Side-chain substitutions in an antibody Fv against a bacterial DUF523 protein

The site on this bacterial DUF523 domain-containing protein posed a problem of mixed chemistry. Across its helices, strands and loops, lysines and acidic residues lay among amides and nonpolar side chains, so an antibody had to accommodate both signs of charge while covering the greasy parts. All structures here were computed, and every gain, loss or tie was an estimate rather than a measurement.

Target sequence: MIFISACLVGQNVRYDGGNKLNNNLKKLVDQGIAKPICPEILGGLSTPRNPAEIVGGDGFDVLENKAKIIDNQGNDVTQEYVNGAMKALDTCQKMNCKTLILKSDSPTCSSENIYTGEFNGNKKQGVGIFSALLIKNGIQVYNEKNYNI

Starting Fv: VH: EVQLQESGPSLVKPSQTLSLTCSVTGDPNSYYLKSWIRKFPGNKLEYMGYIDLSENTDYHPSLKSRISITRDTSKNQYYLQLNSVTTEDTATYYCASDTPIVWGAGTTVTVSS VL: DIVLTQSPATLSVTPGDSVSLSCRASQSVRRRVHWYQQKSHESPRLLIKYANRLASGIPSRFSGSGSGTDFTLSINSVETEDFGMYFCQQVFSHLPTFGGGTKLEIK

Computed backbone of the complex, before any changes:
């Protein structure tokens, strides 16, 4: 069983209420090969919601209490994002999931690059909080640009 | 601060089962995977396998037929069982947490008649 | 199975020299490489995580670089306590694997 970011398969769960539908990934869900997952919704965050970025590092640093997730209104939303990521990890492990395909450029799902925390469009190397948890648990993470299935 | 301590026999006879225990302390977030790794004479490391929070396991292909990793969450202990050992299983055995790995102190096991 | 090849197998240096240790993966592991030091009679010690992040408590003379398949651990001005074994590890695949190690020894 493979999980895929829900917005990549057409669910309107992004911060702005939209999606980033990828038809090839949607087929995997339609065929029963994959299931959608959205850690932010599992954490109780609304759609729409204020966009958020990681400040002070990346997802690994958030897990170590060295960084925070701050929305564009200055609110600290770290706990909601961490709780959602932990619920998503539990879901993946109960299904013995070893591979996920997650949306790029997300404070939750990024596996290569994240926004800098300056809310200015600049990016840095790093992972989102959910990707960090998955990596620490031996789960292979791809994104919509580099998956191989 | 996570600390891991291995315990078990230091000598096991060929064809017997090697059983080791890992006791974990100072792990406030026990949702990271736990693994067993061994170092052979000659300083080669082998990642033997892991167990996750939901008790899913994955093992080195050469060991799949004779290895078992289990846990007891109430005791915060993790167990390695390696069946049908030979002298080639002589090694220092480590339990470990997380990736990157946080290592236990290690225990040397000799398989000999 | 992702194979990690470390070179050289042994590197003999004088304290104060600067050195680079190589780790090459059989396929891309992105930046999911860790480096460990192991001295005689000790457990391995994490030096570098995720290719280039210095682990807590590790001296700044250690650094890591690389992505994809080629990775380097650098030690700037080797000190006498740095002699020992060095291992790379990939954590990209479902089952992590280790390199064969590089022995750093006094010339």
């Amino acid at each position: 069983m493979i999980f895929i970011s829900a917005c990549l398969v057409g669910q309107n769960v992004r911060y702005d209420g939209g999606n980033k539908l990828n038809n090839n990934l949607k087929k995997l869900v339609d065929q029963g090969i994959a299931k959608p997952i959205c850690p932010e919704i599992l954490g109780g965050l609304s759609t729409p919601r204020n966009p958020a970025e990681i400040v002070g590092g990346d997802g690994f640093d958030v897990l170590e209490n060295k960084a925070k997730i701050i929305d564009n209104q200055g609110n600290d939303v770290t706990q909601e994002y961490v709780n959602g990521a932990m619920k998503a990890l539990d879901t993946c492990q109960k299904m013995n999931c070893k591979t996920l395909i997650l949306k790029s450029d997300s404070p939750t799902c990024s596996s290569e690059n994240i926004y800098t925390g300056e809310f200015n469009g600049n990016k840095k190397q790093g992972v989102g909080i959910f990707s960090a948890l998955l990596i620490k648990n031996g789960i292979q993470v791809y994104n919509e640009k580099n998956y191989n299935i | 601060e996570v600390q891991l301590q291995e315990s078990g026999p230091s000598l096991v006879k060929p064809s017997q089962t090697l059983s080791l225990t890992c006791s974990v302390t100072g792990d406030p977030n026990s949702y990271y995977l736990k693994s067993w790794i061994r170092k052979f004479p000659g300083n080669k490391l082998e990642y033997m396998g892991y167990i996750d929070l939901s008790e899913n396991t994955d093992y080195h292909p050469s060991l799949k037929s004779r290895i078992s990793i289990t846990r007891d969450t109430s005791k915060n202990q993790y167990y390695l069982q390696l069946n049908s050992v030979t002298t080639e299983d002589t090694a220092t055995y480590y339990c470990a947490s997380d990736t990157p790995i946080v290592w236990g102190a290690g225990t040397t096991v000799t398989v000999s008649s | 199975d992702i194979v990690l090849t470390q070179s050289p197998a042994t590197l003999s240096v004088t304290p104060g020299d600067s050195v680079s240790l190589s780790c090459r993966a059989s396929q891309s592991v992105r930046r999911r490489v860790h480096w460990y030091q192991q001295k005689s009679h000790e457990s391995p010690r994490l030096l570098i995580k995720y290719a280039n992040r210095l682990a807590s408590g590790i001296p700044s003379r250690f650094s890591g670089s690389g992505s994809g398949t080629d990775f380097t651990l650098s030690i700037n001005s080797v000190e006498t306590e740095d002699f020992g074994m060095y291992f790379c590890q990939q954590v990209f695949s479902h089952l992590p694997t280790f390199g064969g190690g590089t022995k750093l020894e006094i010339k």

Residues were numbered sequentially along each chain, without an antibody numbering scheme. Binder residues carry the label VH or VL. Each mutant was built on and compared with the baseline, the best design up to that point.

1. Tryptophan went in place of VH Thr57, a CDR-H2 residue that grazed target Lys98. In complex with the target, the mutant was predicted to have sharply reduced affinity. No reliable pose emerged. The indole may have been too bulky for this edge of the loop, and the starting design remained the baseline.

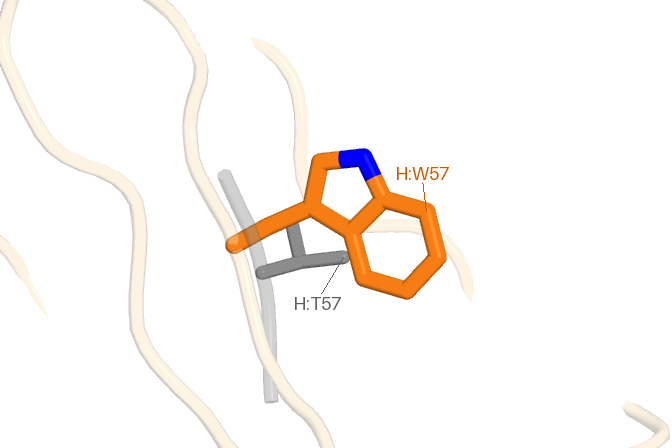
VH Trp57 laid onto the earlier pose, with no target residue near enough to draw; close-ups show old side chains in gray, new ones in orange and target residues in blue. Each close-up shows one of several predicted models, with close polar atoms joined by dashes; the discussion ignores those that don't recur across predictions.

2. This mutant had lysine in place of VH Asn29, which made no lasting target contact, and glutamate in place of VL Arg30, which formed a salt bridge with target Glu112. What the pair did to predicted binding was strengthen it, and both were carried forward. VH Lys29 brushed target Leu63, while VL Glu30 sat near the like charge of target Glu112. Elsewhere, VL Arg32 moved its backbone hydrogen bond from target Ser111 to Val141, and VL Arg31 gained a bond to target Gln125. Trading a salt bridge for repulsion did not explain a gain, and neither substitution could be credited alone.

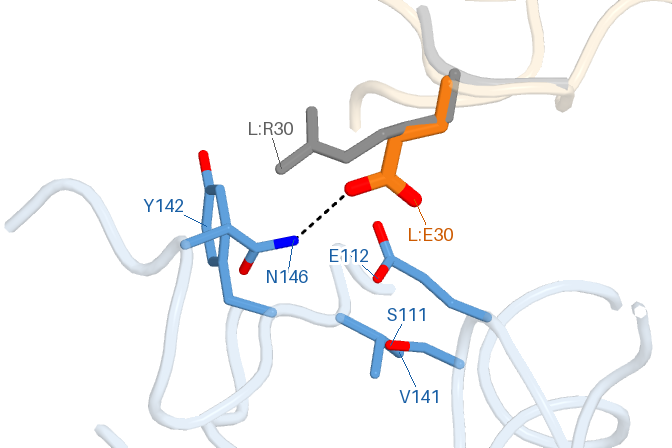
Glutamate in place of VL Arg30, with target Ser111, Glu112, Val141, Tyr142 and Asn146.

3. Glutamate went in place of VH Asp52, which rested against target Gln93, and histidine in place of VL Tyr50, which lay on target Phe60 and Ile135. Due to these substitutions, the modelled interaction was badly undermined, and both were dropped. With no dependable pose, the cause was uncertain: the longer acid may have fitted poorly, or the smaller, more polar ring may have covered the hydrophobic patch less well.

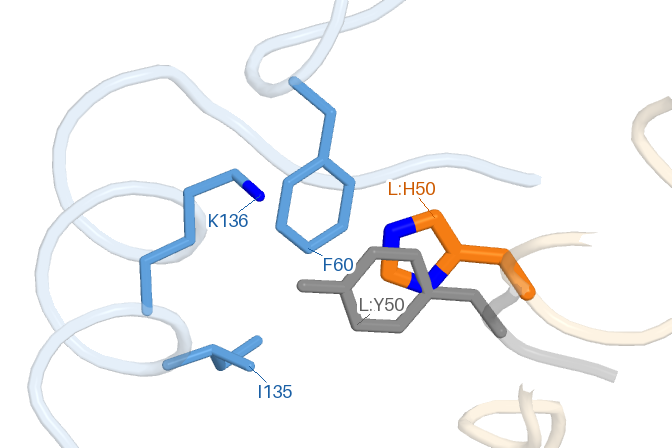
Histidine in place of VL Tyr50, with target Phe60, Ile135 and Lys136.

4. Asparagine went in place of VH Asp52, the CDR-H2 neighbor of target Gln93. The change seemed to hurt predicted binding severely and was not kept. The complex could not be placed with confidence. Since the two side chains are nearly the same size, the carboxylate's charge or hydrogen-bonding pattern probably mattered.

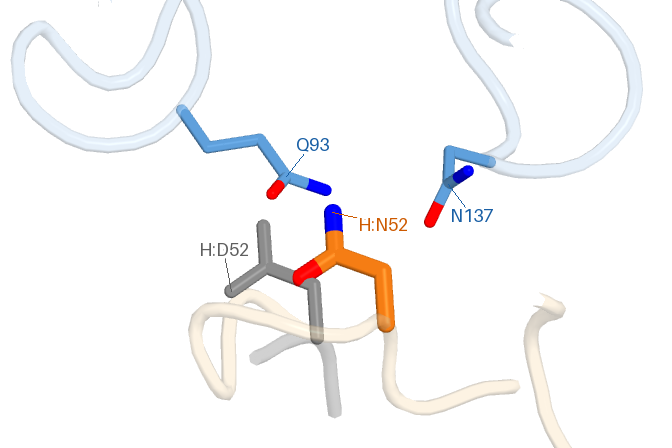
Asparagine in place of VH Asp52, with target Gln93 and Asn137.

5. Histidine went in place of VH Leu33, which packed against target Asn137 and bonded to it through the backbone, and isoleucine in place of VH Tyr50, a hydrogen-bond partner of target Lys98. The mutant lost much of its predicted affinity and was set aside. It gave no trustworthy pose. Isoleucine had no hydroxyl to offer the lysine, and histidine may have disturbed the fit at the asparagine, but the effects could not be separated.

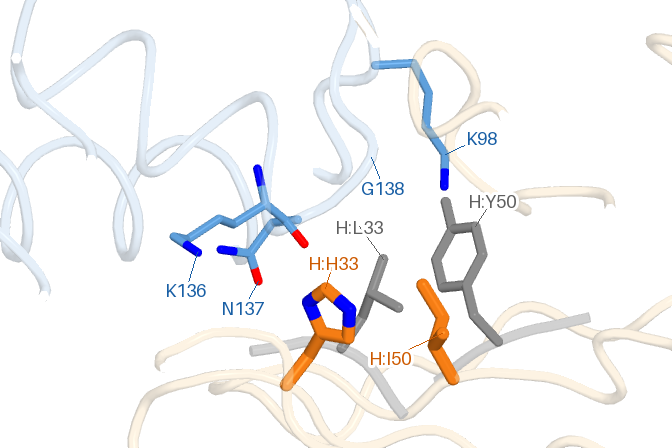
Histidine in place of VH Leu33 and isoleucine in place of VH Tyr50, with target Lys98, Lys136, Asn137 and Gly138.

6. Glutamine went in place of VL Glu30, the CDR-L1 acid lying close to target Glu112. The substitution was predicted to enhance affinity, and this mutant became the baseline. VL Gln30 hydrogen-bonded to the backbone of target Val141, and VL Arg32 returned to the backbone of target Ser111. The amide likely helped by removing the repulsion and supplying a donor at the same reach.

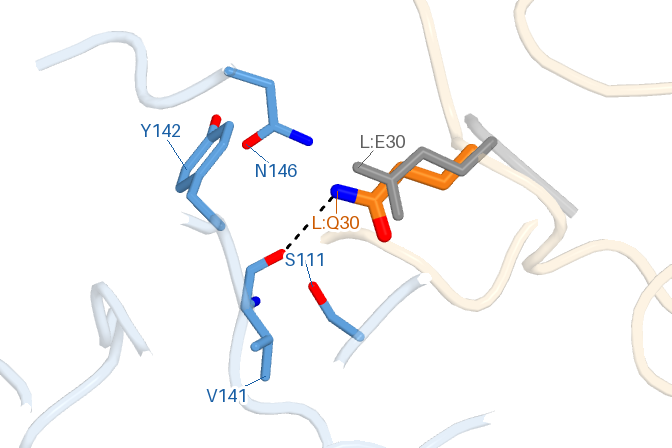
Glutamine in place of VL Glu30, with target Ser111, Val141, Tyr142 and Asn146.

7. Asparagine in place of VH Asp52, still packed against target Gln93, was combined with threonine in place of VL Ala51, which had no regular target contact. Their computed effect on binding was to weaken it, so neither was retained. VH Asn52 only skimmed target Gln93, VL Thr51 made no lasting contact, and VH Tyr32 came off target Lys136. New salt bridges, from VH Asp58 to target Lys98 and from VL Arg53 to target Asp61, apparently did not make up for the looser packing.

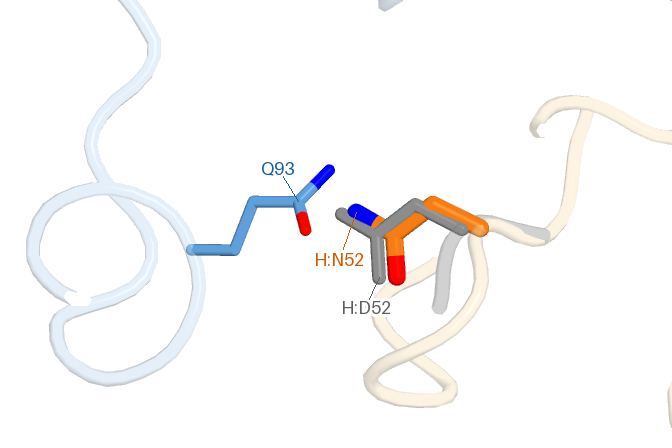
Asparagine in place of VH Asp52, with target Gln93.

8. Asparagine in place of VH Asp52, beside target Gln93, was next tried alone on the current baseline. With this substitution, the predicted interaction was greatly undermined, and aspartate stayed. Contact with target Gln93 again faded, and VH Tyr32 again left target Lys136, suggesting that the aspartate helped seat the VH loops. The contacts did not reveal why the loss had been milder with VL Thr51 present.

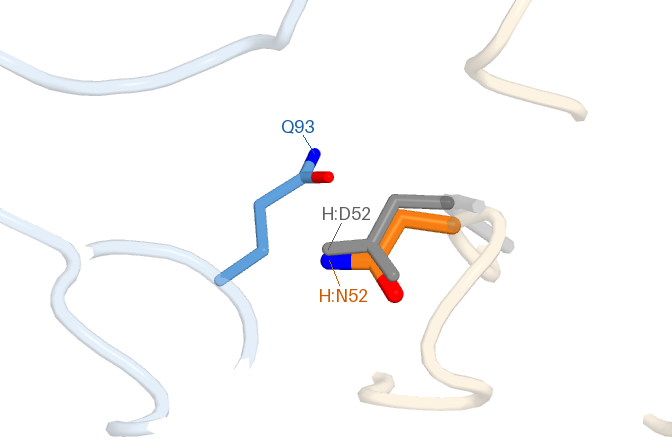
The lone substitution of asparagine for VH Asp52, with target Gln93.

9. Lysine went in place of VH Leu53, which made glancing contact with target Gln93. The change seemed to do little to predicted binding, and the baseline stood. VH Lys53 came lightly against target Asp90 and Gln93 without forming a salt bridge, as might be expected of an exposed position on the rim.

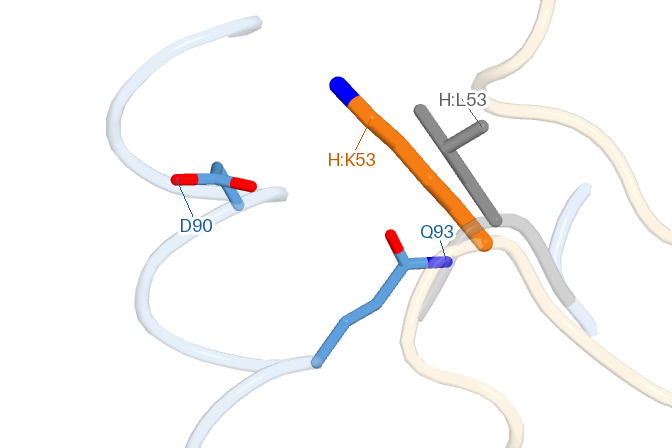
Lysine in place of VH Leu53, with target Asp90 and Gln93.

10. Tyrosine went in place of VL Arg32, which bonded to the backbone of target Ser111 and packed against Ile135, and threonine in place of VL His94, which leaned on target Lys98. The mutant lost predicted affinity and was not carried forward. Both new residues reproduced the old contacts, leaving the decline unexplained, although the lost positive charge or the smaller threonine might have contributed.

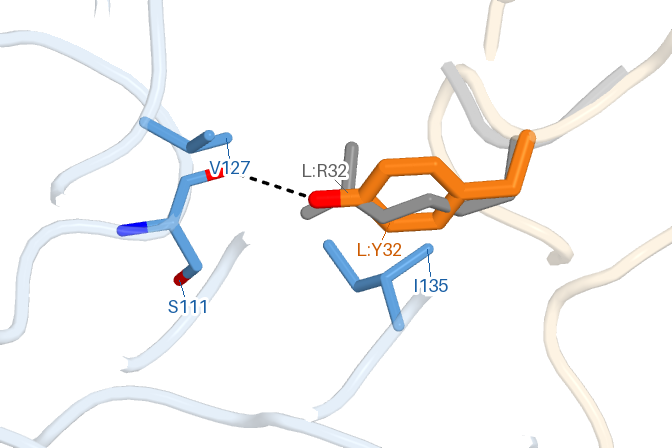
Tyrosine in place of VL Arg32, with target Ser111, Val127 and Ile135.

11. Phenylalanine went in place of VH Tyr31, which covered target Met86 and Leu133 and made a backbone hydrogen bond to Asn137. Glycine went in place of VL Gln30, the partner of the target Val141 backbone. In the modelled complex, the pair was strongly affinity-reducing and was discarded. VH Phe31 retained only a faint contact with target Asn137, and VL Gly30 had no steady partner. Either loss could have been responsible.

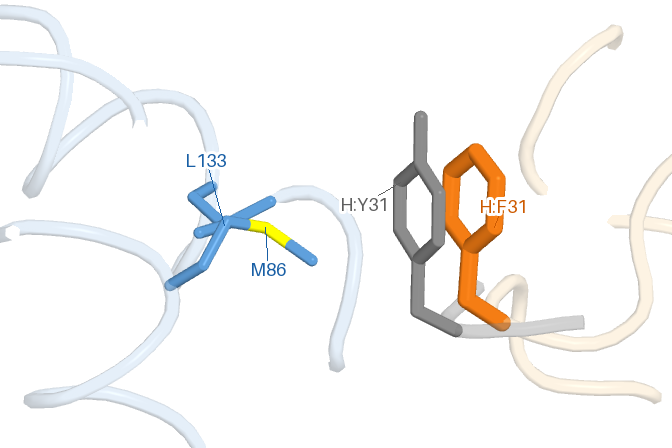
Phenylalanine in place of VH Tyr31, with target Met86 and Leu133.

12. Glutamine went in place of VH Asn56, which bonded to the backbone of target Gln93 and lay against Asn96, and asparagine in place of VL His94, next to target Lys98. What they did to predicted binding was weaken it drastically, leaving the baseline unchanged. No convincing pose was found. The longer amide may have overshot its backbone partner, or the missing ring may have left the lysine poorly covered.

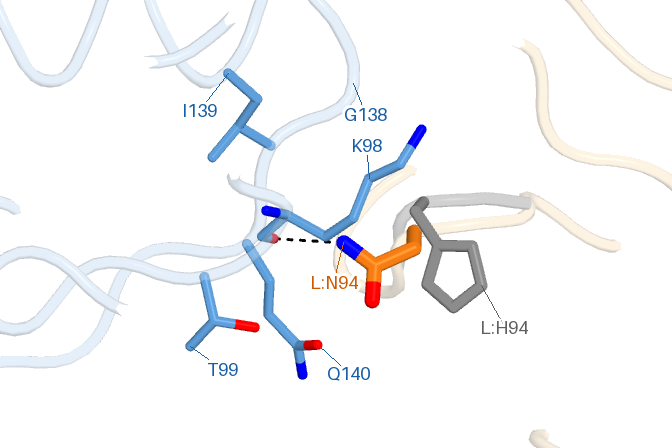
Asparagine in place of VL His94, with target Lys98, Thr99, Gly138, Ile139 and Gln140.

13. Histidine went in place of VH Tyr32, which lay along target Lys136, and methionine in place of VL Tyr50, on target Phe60 and Ile135. Owing to these substitutions, the computed interaction was severely undermined, and both tyrosines stayed. The pose shifted, neither new residue held a target contact, and VL Gln30 lost its bond to target Val141. One or both broad rings probably helped fix the Fv's orientation.

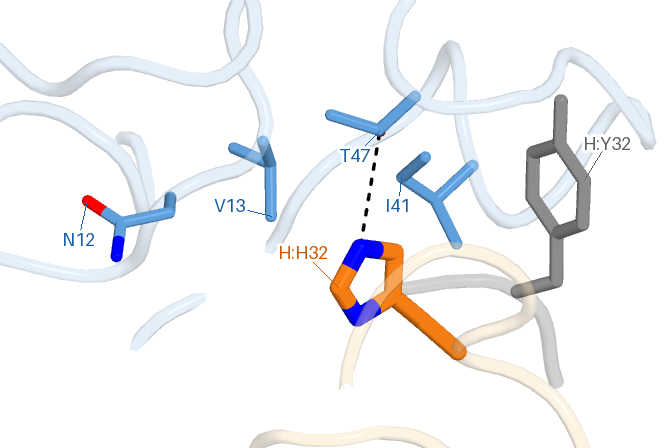
Histidine in place of VH Tyr32, with the earlier binder laid onto the new pose and target Asn12, Val13, Ile41 and Thr47 drawn.

14. Histidine went in place of VH Asp52, against target Gln93, and proline in place of VH Asp58, which just reached target Lys98. The changes seemed to hurt predicted binding greatly and were dropped. The pose was too uncertain to interpret. Removing both acids may have cost attraction to the nearby lysine, and proline could also have strained the CDR-H2 backbone.

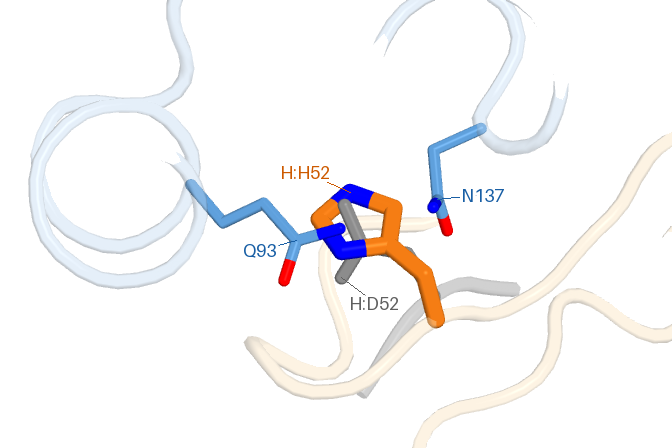
Histidine in place of VH Asp52, laid onto the earlier pose, with target Gln93 and Asn137.

15. Glycine alone went in place of VL Gln30, which hydrogen-bonded to the backbone of target Val141. The mutant suffered a large loss of predicted affinity, and glutamine was retained. VL Gly30 made no stable contact, and VL His94 slipped off target Lys98. The missing amide and a floppier loop were plausible causes. Glycine could thus have accounted for the result of mutant 11, leaving the cost of VH Phe31 unknown.

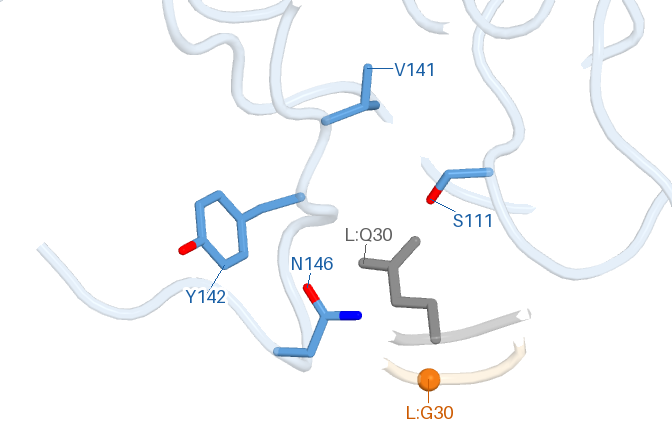
Glycine in place of VL Gln30, with target Ser111, Val141, Tyr142 and Asn146.

16. Glutamine went in place of VH Ile101, a CDR-H3 residue with no consistent target contact, and isoleucine in place of VL Val91, a CDR-L3 residue that grazed target Ile135. The pair was predicted to be affinity-enhancing, and both entered the baseline. VH Gln101 lightly met target Lys136, while VL Ile91 still only grazed target Ile135. A polar group near the lysine or slightly fuller nonpolar packing may have helped, but such faint contacts did not settle the reason.

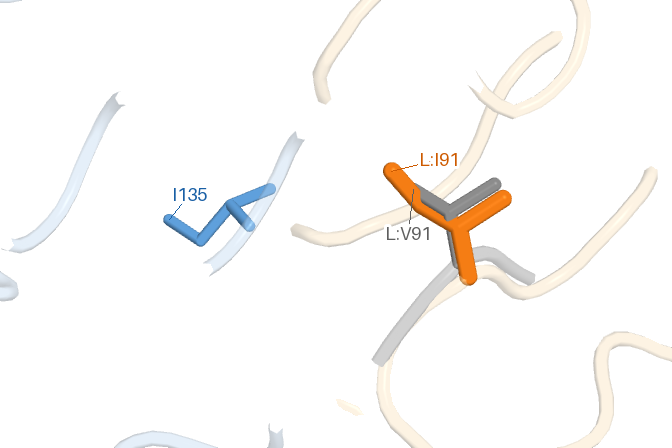
Isoleucine in place of VL Val91, with target Ile135.

17. Lysine went in place of VH Tyr32, against target Lys136, and tyrosine in place of VL Phe92, against target Tyr142. Their modelled effect on binding was to weaken it greatly, and neither was kept. VH Lys32 found no steady partner, and VL Tyr92 only brushed target Gln140 and Tyr142. Hydrogen bonds from VH Tyr31, VL Gln30 and VL Tyr50 also disappeared. Repulsion between the lysines was a plausible cause, though the added hydroxyl may have shared the blame.

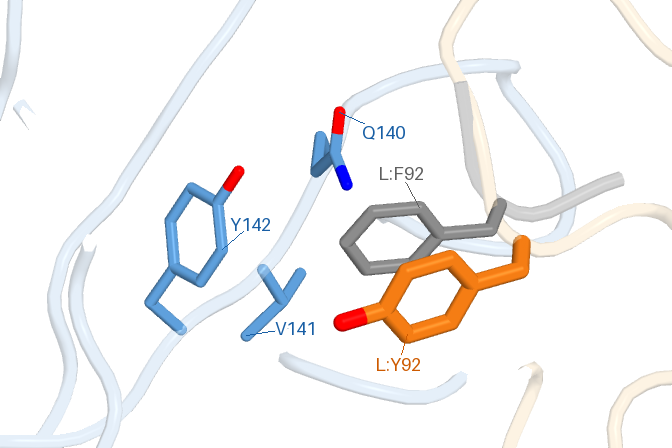
Tyrosine in place of VL Phe92, with target Gln140, Val141 and Tyr142.

The best design overall was mutant 16, which carried VH Lys29, VH Gln101, VL Gln30 and VL Ile91. It had a confidently modelled interface and was predicted to bind far better than the start.

Final Fv: VH: EVQLQESGPSLVKPSQTLSLTCSVTGDPKSYYLKSWIRKFPGNKLEYMGYIDLSENTDYHPSLKSRISITRDTSKNQYYLQLNSVTTEDTATYYCASDTPQVWGAGTTVTVSS VL: DIVLTQSPATLSVTPGDSVSLSCRASQSVQRRVHWYQQKSHESPRLLIKYANRLASGIPSRFSGSGSGTDFTLSINSVETEDFGMYFCQQIFSHLPTFGGGTKLEIK

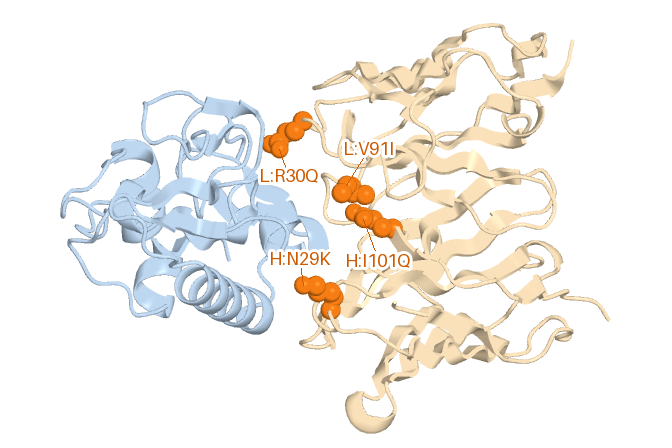
The whole final complex, with the target in pale blue, the binder in pale orange and side chains that differ from the start as orange spheres.

The predictions favored aromatic cover for the target's nonpolar surfaces: VH Tyr31 on Met86 and Leu133, VL Tyr50 on Phe60, VL Phe92 on Tyr142, and VH Tyr32 along Lys136. These rings were only changed in paired substitutions, so their individual worth remained uncertain. Target charges were met by VH Asp98 at Lys136, VL Lys49 at Glu64 and VL Arg53 at Asp58, none of which was varied, while VH Tyr50 and VL His94 flanked target Lys98. The target's backbone took hydrogen bonds from VH Asn56 at Gln93, VL Arg31 at Glu112 and VL Arg32 at Ser111.

The clearest computed preferences were for aspartate at VH 52, against target Gln93, and glutamine at VL 30, reaching the backbone of target Val141. VH 53 tolerated either leucine or lysine. The predictions argued against asparagine at VH 52, tryptophan at VH 57, and glycine or glutamate in place of VL Gln30, and more tentatively against giving up the interface tyrosines or setting a positive charge beside target Lys136.